# Side-chain swaps in a minibinder against a ShKT domain-containing protein

The target was a ShKT domain-containing protein from *Nippostrongylus brasiliensis*, possibly a single domain of it.

Target sequence: MQFFVLAAFVFAYASAYPNNCYDTVGTTQCSLHKAKGHCQTEVDQMQRMCPWTCGYCDRTCGDELPTSQCQNVRKNNICGKPTEINYYKKYCAMSCFWCEYKKRCYDRLEAVPNLCANYKAQGECKKDPSYMLEVCAKTCGFC

Starting binder: GYTDEEVNEMFQEYARRKGYEEAVILDKADFDPPYYEVGFRKKNGRYDVKIITLDELLAFLAQ

The two are predicted to dock like this:
């Protein structure tokens, strides 16, 4: 085994795909739904359940700089810095959550009153953007 | 079939057996079987969000 332990950790933590664009009900079920035409007739539901299989994911959006560098940009809260925002929209789109999705923009936890607004007021959009992208994407402005 | 209230009560029991504080049904996809998107509140106030089919729910509760 090579001593790329740090690089292996960085590579293991880096994902080329947006955090919430995957088939949440499994590829087998999604393939059955696609064969029935649901990617066209049940778009709202399939955007939640089978966005990968239906081709809704933007598979070309990612980090053009090394992902470890882009994750440091996000960790240091630089993604939205006014003087650099357009640069990071281009070169760190995935790590900075600038990727646009065809998926409907919403808060998964909207049924819990005021929760996403309270999370945002507590700074959670910046402290844990991966969780907030999953549960409060609209409130955090990730879409 | 089951009523929405019956399914909600089943998800509260599911949550209790799993050690969650509560369950909140966030969405329903009307497939056969139906799919439920459910938020499960943990002691720390955060939610785990899972997609669970009615068949999976019933199988779990039958244990």
């Amino acid at each position: 085994m090579q001593f790329f332990v740090l690089a292996a950790f960085v590579f293991a933590y880096a994902s080329a795909y947006p955090n919430n664009c995957y088939d949440t009900v499994g590829t087998t079920q999604c393939s059955l739904h696609k064969a029935k035409g649901h990617c066209q007739t049940e778009v709202d539901q399939m955007q939640r359940m089978c966005p990968w299989t239906c081709g809704y994911c933007d598979r070309t959006c990612g980090d053009e700089l090394p992902t470890s560098q882009c994750q440091n940009v996000r960790k240091n809260n630089i993604c939205g810095k006014p003087t650099e925002i357009n640069y990071y929209k281009k070169y760190c789109a995935m790590s900075c959550f600038w990727c646009e999705y065809k998926k409907r923009c919403y808060d998964r936890l909207e049924a819990v009153p005021n929760l996403c607004a309270n999370y945002k007021a507590q700074g959670e959009c910046k402290k844990d953007p991966s969780y907030m992208l999953e549960v409060c994407a609209k409130t955090c402005g990730f879409c | 079939g089951y009523t929405d209230e019956e399914v909600n009560e089943m998800f509260q029991e599911y949550a209790r057996r799993k050690g969650y504080e509560e369950a909140v049904i966030l969405d329903k996809a009307d497939f056969d079987p139906p799919y439920y998107e459910v938020g499960f509140r943990k002691k720390n106030g955060r939610y785990d969000v899972k997609i669970i089919t009615l068949d999976e729910l019933l199988a779990f509760l039958a244990q």

All structures and binding effects here are model predictions, and experiments might show something different.

## Round 1: Phe31Trp

Phe31, in a binder loop, rested against the target's His33, His38 and Gln45. Enlarging it to tryptophan left predicted binding about unchanged. The new ring kept His33 and traded the others for target Met46 and Met49, suggesting room for another large aromatic. The starting design remained the current lead.

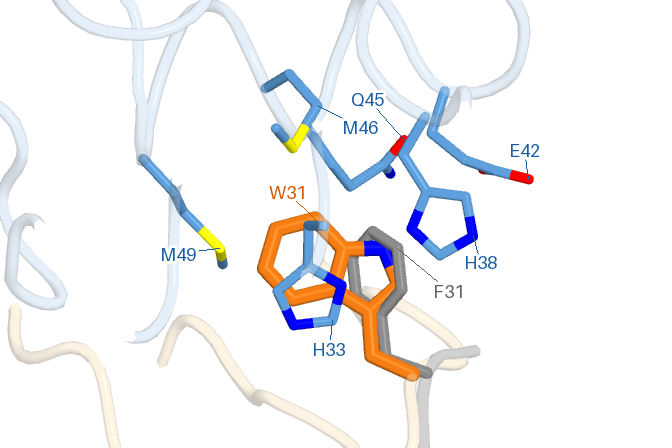
Phe31Trp near target His33, His38, Gln45, Met46 and Met49, with the old side chain gray, the new one orange and target residues blue. Here and below, any dashes link polar atoms that lie close in one sampled model; the text follows the consensus of the predictions, so the two can differ.

## Round 2: Val24Glu, Tyr35Gly, Arg46Leu

On the binder's first strand, Val24 touched target Val112. On the second, Tyr35 met target Val25 and hydrogen-bonded to Gln29. On the third, Arg46 formed salt bridges with target Glu124 and Asp128 and lay against Tyr131.

Predicted binding was reduced, and the swaps were dropped. The variant could not be placed reliably. Each swap altered a contact residue's chemistry sharply, so any could have contributed.

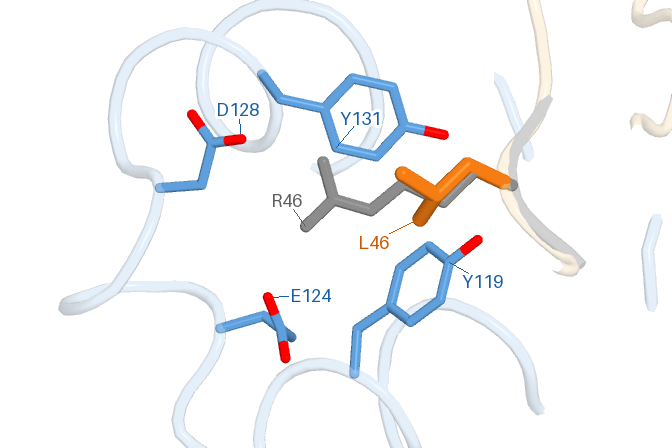
Arg46Leu overlaid on the earlier pose, near target Glu124, Asp128 and Tyr131.

## Round 3: Val49Met

The binder's Val49, on the third strand, touched only target Arg108. Methionine improved predicted binding, making this the current lead. It kept Arg108 and also reached target Leu109, Glu134 and Val135. A larger nonpolar side chain probably filled this site better than valine.

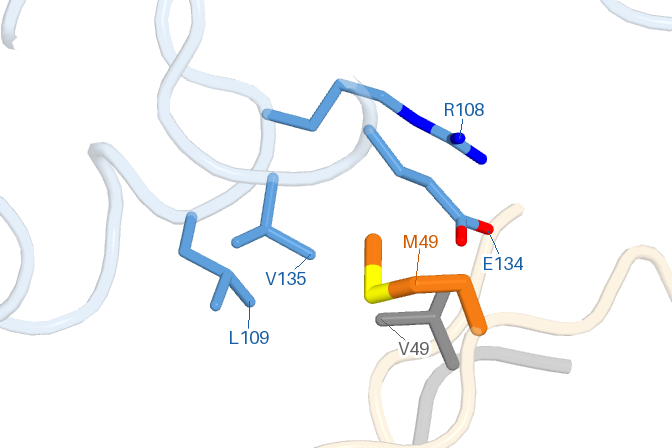
Val49Met with target Arg108, Leu109, Glu134 and Val135.

## Round 4: Glu37Asn, Met49Ile

In the current lead, second-strand Glu37 paired with target Arg48 and Arg108, while binder Met49 spanned Arg108, Leu109, Glu134 and Val135. Swapping both left predicted binding essentially unchanged, and neither was kept.

Asn37 only grazed the arginines, and Ile49 retained just Arg108 and Leu109. Glu37's salt bridges thus seemed dispensable, perhaps because surface charges interact well with water anyway.

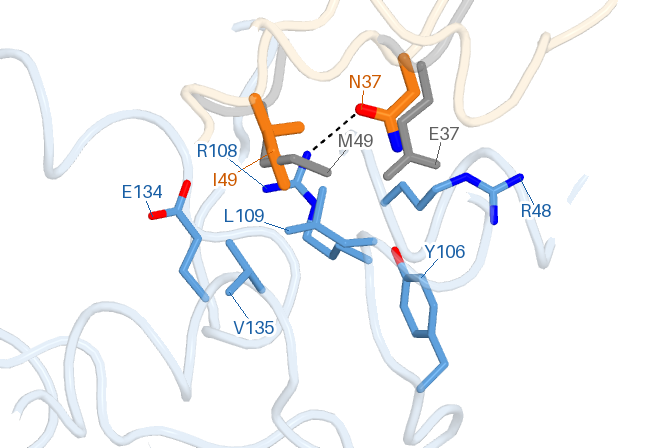
Glu37Asn and Met49Ile near target Arg48, Arg108 and Leu109.

## Round 5: Gln12Asn, Asp27Lys, Asp48Ala

The binder's first-strand Asp27 formed a salt bridge with target Arg48. Its Gln12 (first helix) and Asp48 (third strand) had no lasting target contact. Predicted binding came out about unchanged, so the current lead stood.

Lys27 lay against target Arg48, bringing positive charges together, and binder Tyr47 lost touch with target Val112. The contacts did not explain why this cost so little.

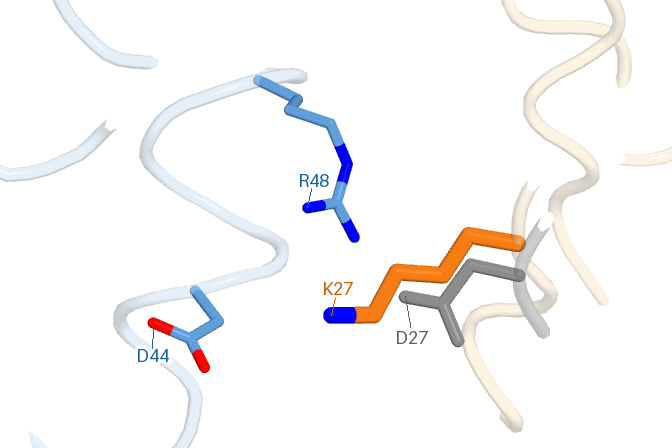
Asp27Lys beside target Asp44 and Arg48.

## Round 6: Asp27Tyr, Glu37Arg, Ile51Leu

Binder Asp27 and Glu37 both paired with target Arg48, and Glu37 also with Arg108. Third-strand Ile51 touched target Val25 and Met49. Together the swaps reduced predicted binding and were discarded.

No dependable pose emerged. Removing both acids and adding an arginine near the target's arginines may have caused repulsion, though no swap was isolated.

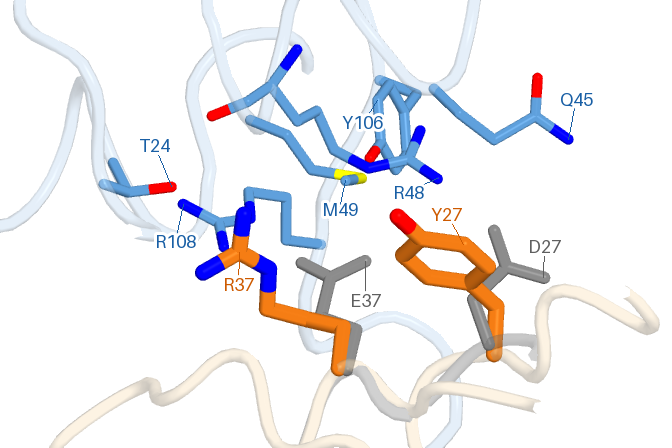
Asp27Tyr and Glu37Arg overlaid on the earlier pose, near target Gln45, Arg48 and Arg108.

## Round 7: Met49Lys

Binder Met49, lying against target Arg108, Leu109, Glu134 and Val135, became lysine. Predicted binding was reduced, and methionine stayed. The variant's placement was uncertain. Lysine has similar reach, but its charge probably suited neither the nonpolar leucine and valine nor the positive Arg108.

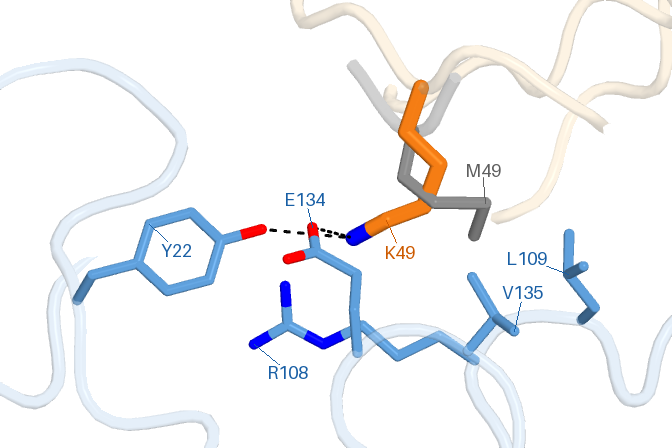
Met49Lys among target Arg108, Leu109, Glu134 and Val135.

## Round 8: Arg46Val, Tyr47Leu, Ile51Val

All these swaps fell on the binder's third strand. Arg46 engaged target Glu124, Asp128 and Tyr131. Tyr47 covered target Leu109, Val112 and Leu115, with a backbone hydrogen bond to Tyr131, and Ile51 met target Val25 and Met49.

Predicted binding was greatly reduced, and the variant was set aside. It had no trustworthy pose. Shrinking all these side chains likely sacrificed polar pairing and nonpolar coverage at once.

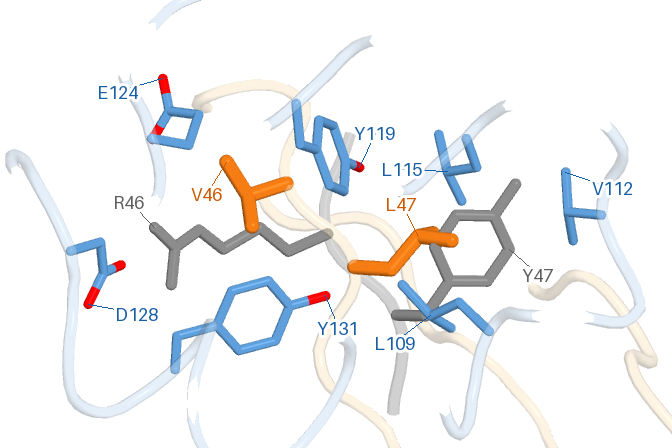
Arg46Val and Tyr47Leu near target Leu109, Leu115, Glu124, Asp128 and Tyr131.

## Round 9: Leu26Phe, Glu37Asn, Arg46Asn

The binder's first-strand Leu26 touched target Leu109, Glu37 paired with target Arg48 and Arg108, and Arg46 with target Glu124 and Asp128. A large reduction in predicted binding followed, leaving the current lead in place.

The complex could not be modelled with confidence. Since Glu37Asn had been tolerated in round 4, the other swaps were likelier causes.

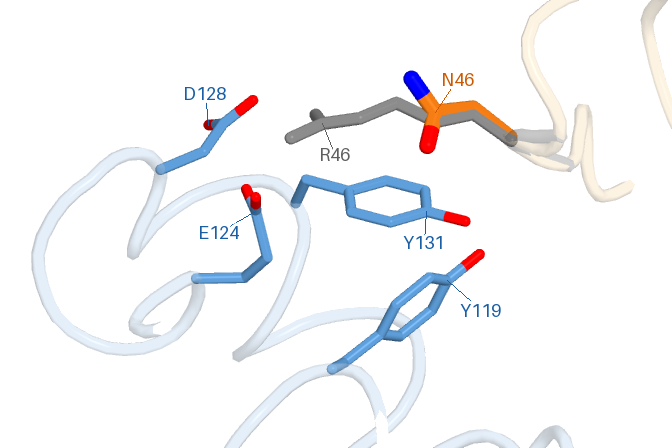
Arg46Asn overlaid on the earlier pose, near target Glu124, Asp128 and Tyr131.

## Round 10: Met49Asp, Ile51Trp

Binder Met49 occupied the site by target Arg108, Leu109, Glu134 and Val135, and Ile51 touched target Val25 and Met49. The pair of swaps reduced predicted binding and was not kept.

Asp49 formed a salt bridge with Arg108 but lost the site's other residues. Trp51 kept isoleucine's partners and added a hydrogen bond to target Thr24. The new polar contacts may not have repaid the lost nonpolar ones, although tryptophan's bulk could also have mattered.

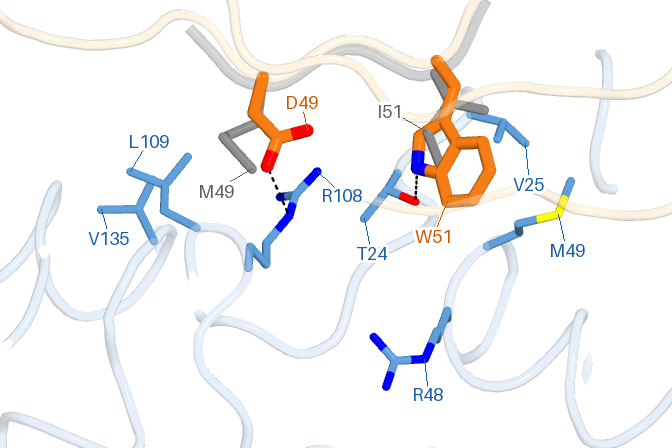
Met49Asp and Ile51Trp near target Thr24, Val25, Met49, Arg108 and Leu109.

## Round 11: Met49Ile

Isoleucine alone replaced binder Met49, whose partners were target Arg108, Leu109, Glu134 and Val135. Predicted binding was effectively unchanged, and methionine was retained. Ile49 reached only Arg108 and Leu109. Valine had missed Leu109, so covering that residue with a nonpolar group probably mattered more than reaching Glu134 and Val135.

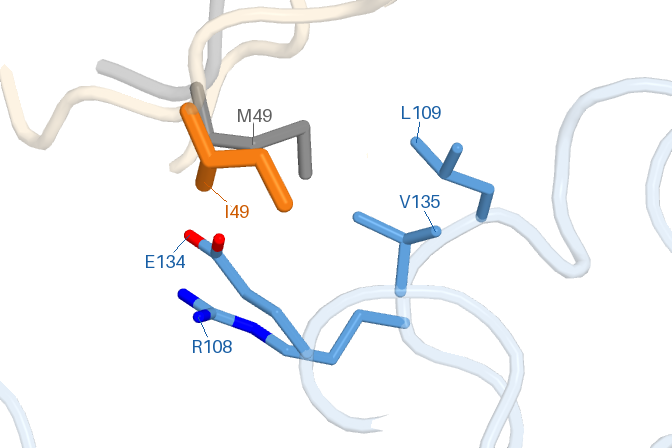
Met49Ile with target Arg108, Leu109, Glu134 and Val135.

## Round 12: Arg46Tyr, Tyr47Trp

Binder Arg46 paired with target Glu124 and Asp128 beside Tyr131, while Tyr47 covered target Leu109, Val112 and Leu115. With both swapped, predicted binding remained about unchanged, and the current lead was kept.

Tyr46 hydrogen-bonded to both acids and still touched Tyr131. Trp47 preserved its predecessor's contacts, including the backbone bond. A far-reaching hydrogen-bond donor could apparently stand in for the charge at position 46.

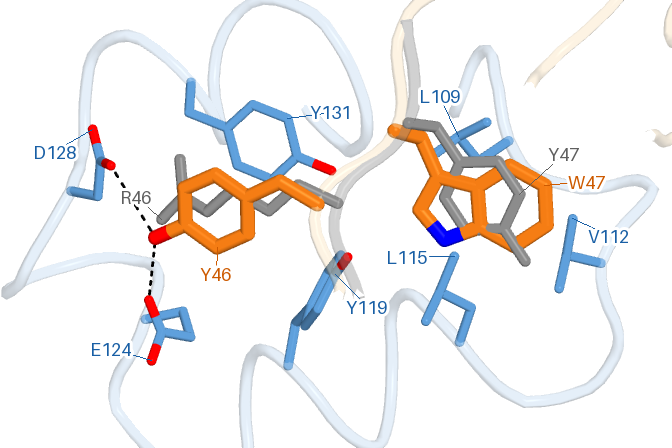
Arg46Tyr and Tyr47Trp with target Leu109, Val112, Leu115, Glu124, Asp128 and Tyr131.

## Round 13: Asp27Lys, Thr53Ser, Ala59Asp

Binder Asp27 paired with target Arg48, whereas Thr53 (third strand) and Ala59 (second helix) made no persistent target contact. Predicted binding was greatly improved, and this became the current lead.

Lys27 now formed a salt bridge with target Glu42. Binder Phe31 left target His38 and Glu42 for Val25 and Gln29, the backbone of binder Asp30 bonded to target His33, and Tyr35 lost its hydrogen bond to Gln29. This reseating may have helped, but Asp27Lys had brought no gain in round 5 and could not take sole credit.

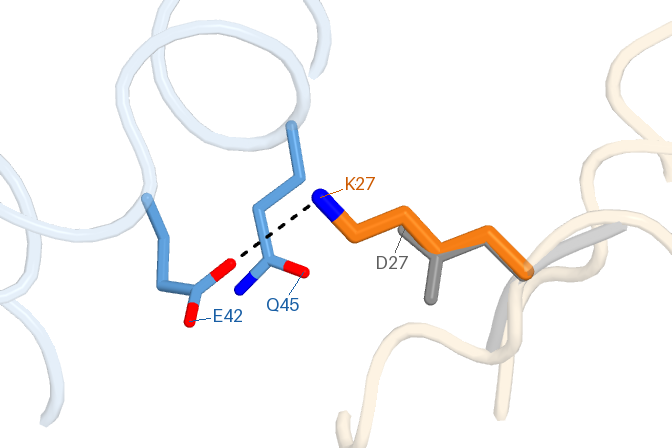
Asp27Lys near target Glu42 and Gln45, with the old binder overlaid on the new pose.

## Round 14: Phe31Tyr, Tyr35Asp

Binder Phe31 now nestled among target Val25, Gln29, His33, Met49 and Cys50, while Tyr35 touched target Val25 and Met49. These swaps greatly reduced predicted binding and were dropped.

The binder shifted, neither new residue held a target contact, and the loop's backbone bonds to Gln29 and His33 disappeared. Adding a hydroxyl and a charge likely disfavored this largely nonpolar patch, though their effects were not separated.

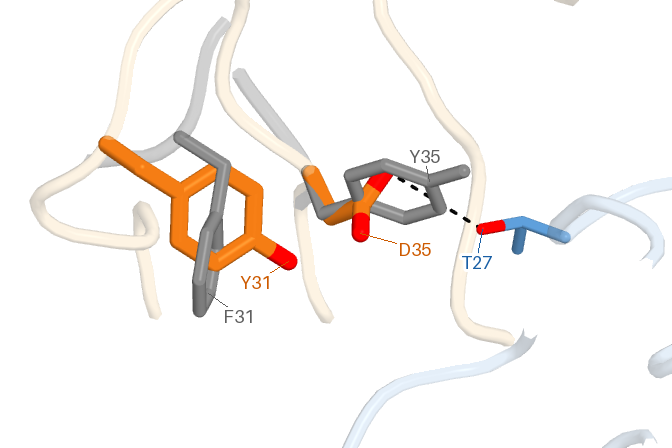
Phe31Tyr and Tyr35Asp with target Thr27, the old binder overlaid on the new pose.

## Round 15: Arg46Leu

Binder Arg46, salt-bridged to target Glu124 and Asp128 and resting on Tyr131, was swapped alone. Leucine greatly reduced predicted binding, so arginine stayed. No reliable pose was found. Unlike arginine or tyrosine, leucine cannot hydrogen-bond to the acids through its side chain, which probably explained the loss.

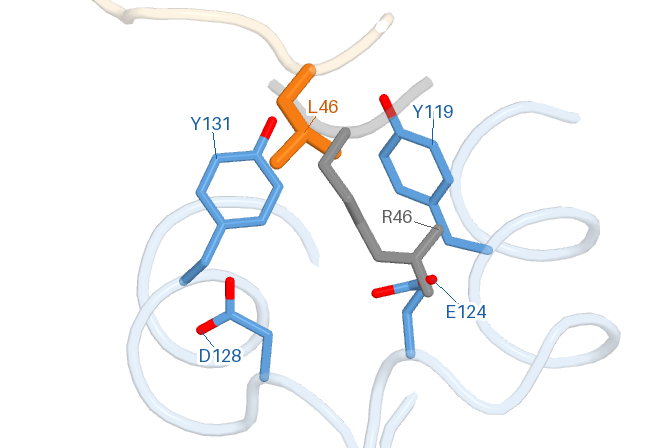
Arg46Leu near target Tyr119, Glu124, Asp128 and Tyr131.

## Round 16: Leu26Phe

Binder Leu26, in contact with target Leu109, became phenylalanine. Predicted binding was sharply reduced, and the swap was discarded. The binder's position became uncertain. Both side chains are nonpolar, so the bulkier, rigid ring was probably the wrong shape.

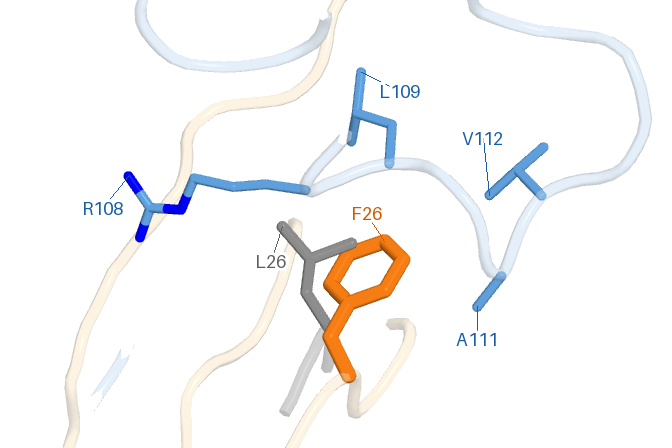
Leu26Phe near target Arg108, Leu109, Ala111 and Val112.

## Round 17: Val24Ile, Leu26Asn

Binder Val24 touched target Val112, and Leu26 touched target Leu109. The result was greatly reduced predicted binding, and neither swap was carried forward.

Ile24 still met Val112, but Asn26 left Leu109 and hydrogen-bonded to the backbone of target Arg108. Losing the leucine-to-leucine contact was the likelier cause, though it was not isolated.

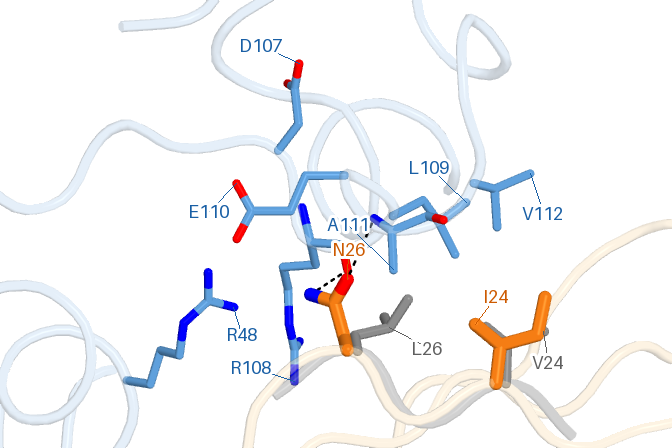
Val24Ile and Leu26Asn near target Arg108, Leu109 and Val112.

## Round 18: Val7Ile, Gln12Asn

Val7 and Gln12, in the binder's first helix, had no sustained contact with the target. Swapping them improved predicted binding and gave a new current lead.

Neither new residue engaged the target. Elsewhere, binder Lys27 lay more closely against target Glu42, and Glu37 gained a hydrogen bond to target Gln45 while nearing the like-charged Glu42. Binder Ile51 lost contact with target Phe97. The effect was presumably indirect, and the contacts did not clearly explain it.

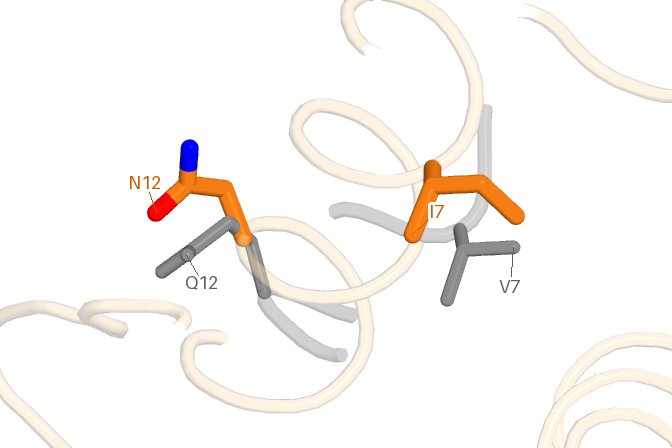
Val7Ile and Gln12Asn, with no target residue close enough to be drawn.

## Round 19: Phe31His, Glu56Asp

Binder Phe31 sat among target Val25, Gln29, His33, Met49 and Cys50, and second-helix Glu56 formed a salt bridge with target Arg48. Predicted binding was greatly reduced, and the current lead stood.

The pose moved, both new residues lost their hold on the target, and binder Lys27 parted from target Glu42. Histidine may have been too polar for the patch, or aspartate too short for Arg48.

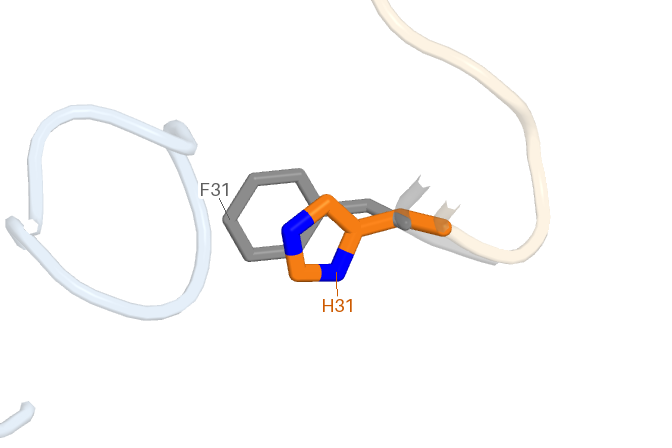
Phe31His with the old binder overlaid on the new pose and no target residue close enough to be drawn.

## The resulting design

The best design came from round 18 and carried Val7Ile, Gln12Asn, Asp27Lys, Val49Met, Thr53Ser and Ala59Asp. Its predicted binding was greatly improved over the start, and its interface was modelled with confidence.

Final binder: GYTDEEINEMFNEYARRKGYEEAVILKKADFDPPYYEVGFRKKNGRYDMKIISLDELLDFLAQ

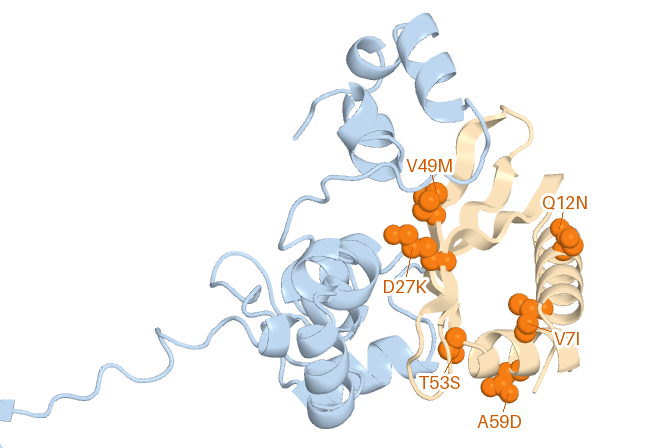
The final complex, with the target pale blue, the binder pale orange and side chains differing from the start as orange spheres.

## What this target wants from a binder

The predictions favored nonpolar coverage of target Leu109 and its neighbors. That meant leucine at binder position 26, methionine or isoleucine at 49, and a large aromatic at 47, whose backbone also bonded to target Tyr131. Phenylalanine at 26 and lysine at 49 were disfavored on their own, as were variants containing Asn26 or Asp49.

Target Glu124 and Asp128 appeared to need a long hydrogen-bond donor at binder position 46. Arginine served, and so did tyrosine alongside Trp47, whereas leucine should be avoided.

Around target Val25, His33 and Met49, the predictions favored keeping binder Phe31 and Tyr35. Tryptophan at 31 was tolerated in the starting design, but variants with more polar residues there lost the patch.

Other charges depended more on context. The best design paired binder Lys27 with target Glu42, Glu37 with target Arg108 and Glu56 with target Arg48, but none was tested alone, and Glu37 had earlier been replaceable. A new salt bridge or hydrogen bond was not, by itself, a sign of better predicted binding.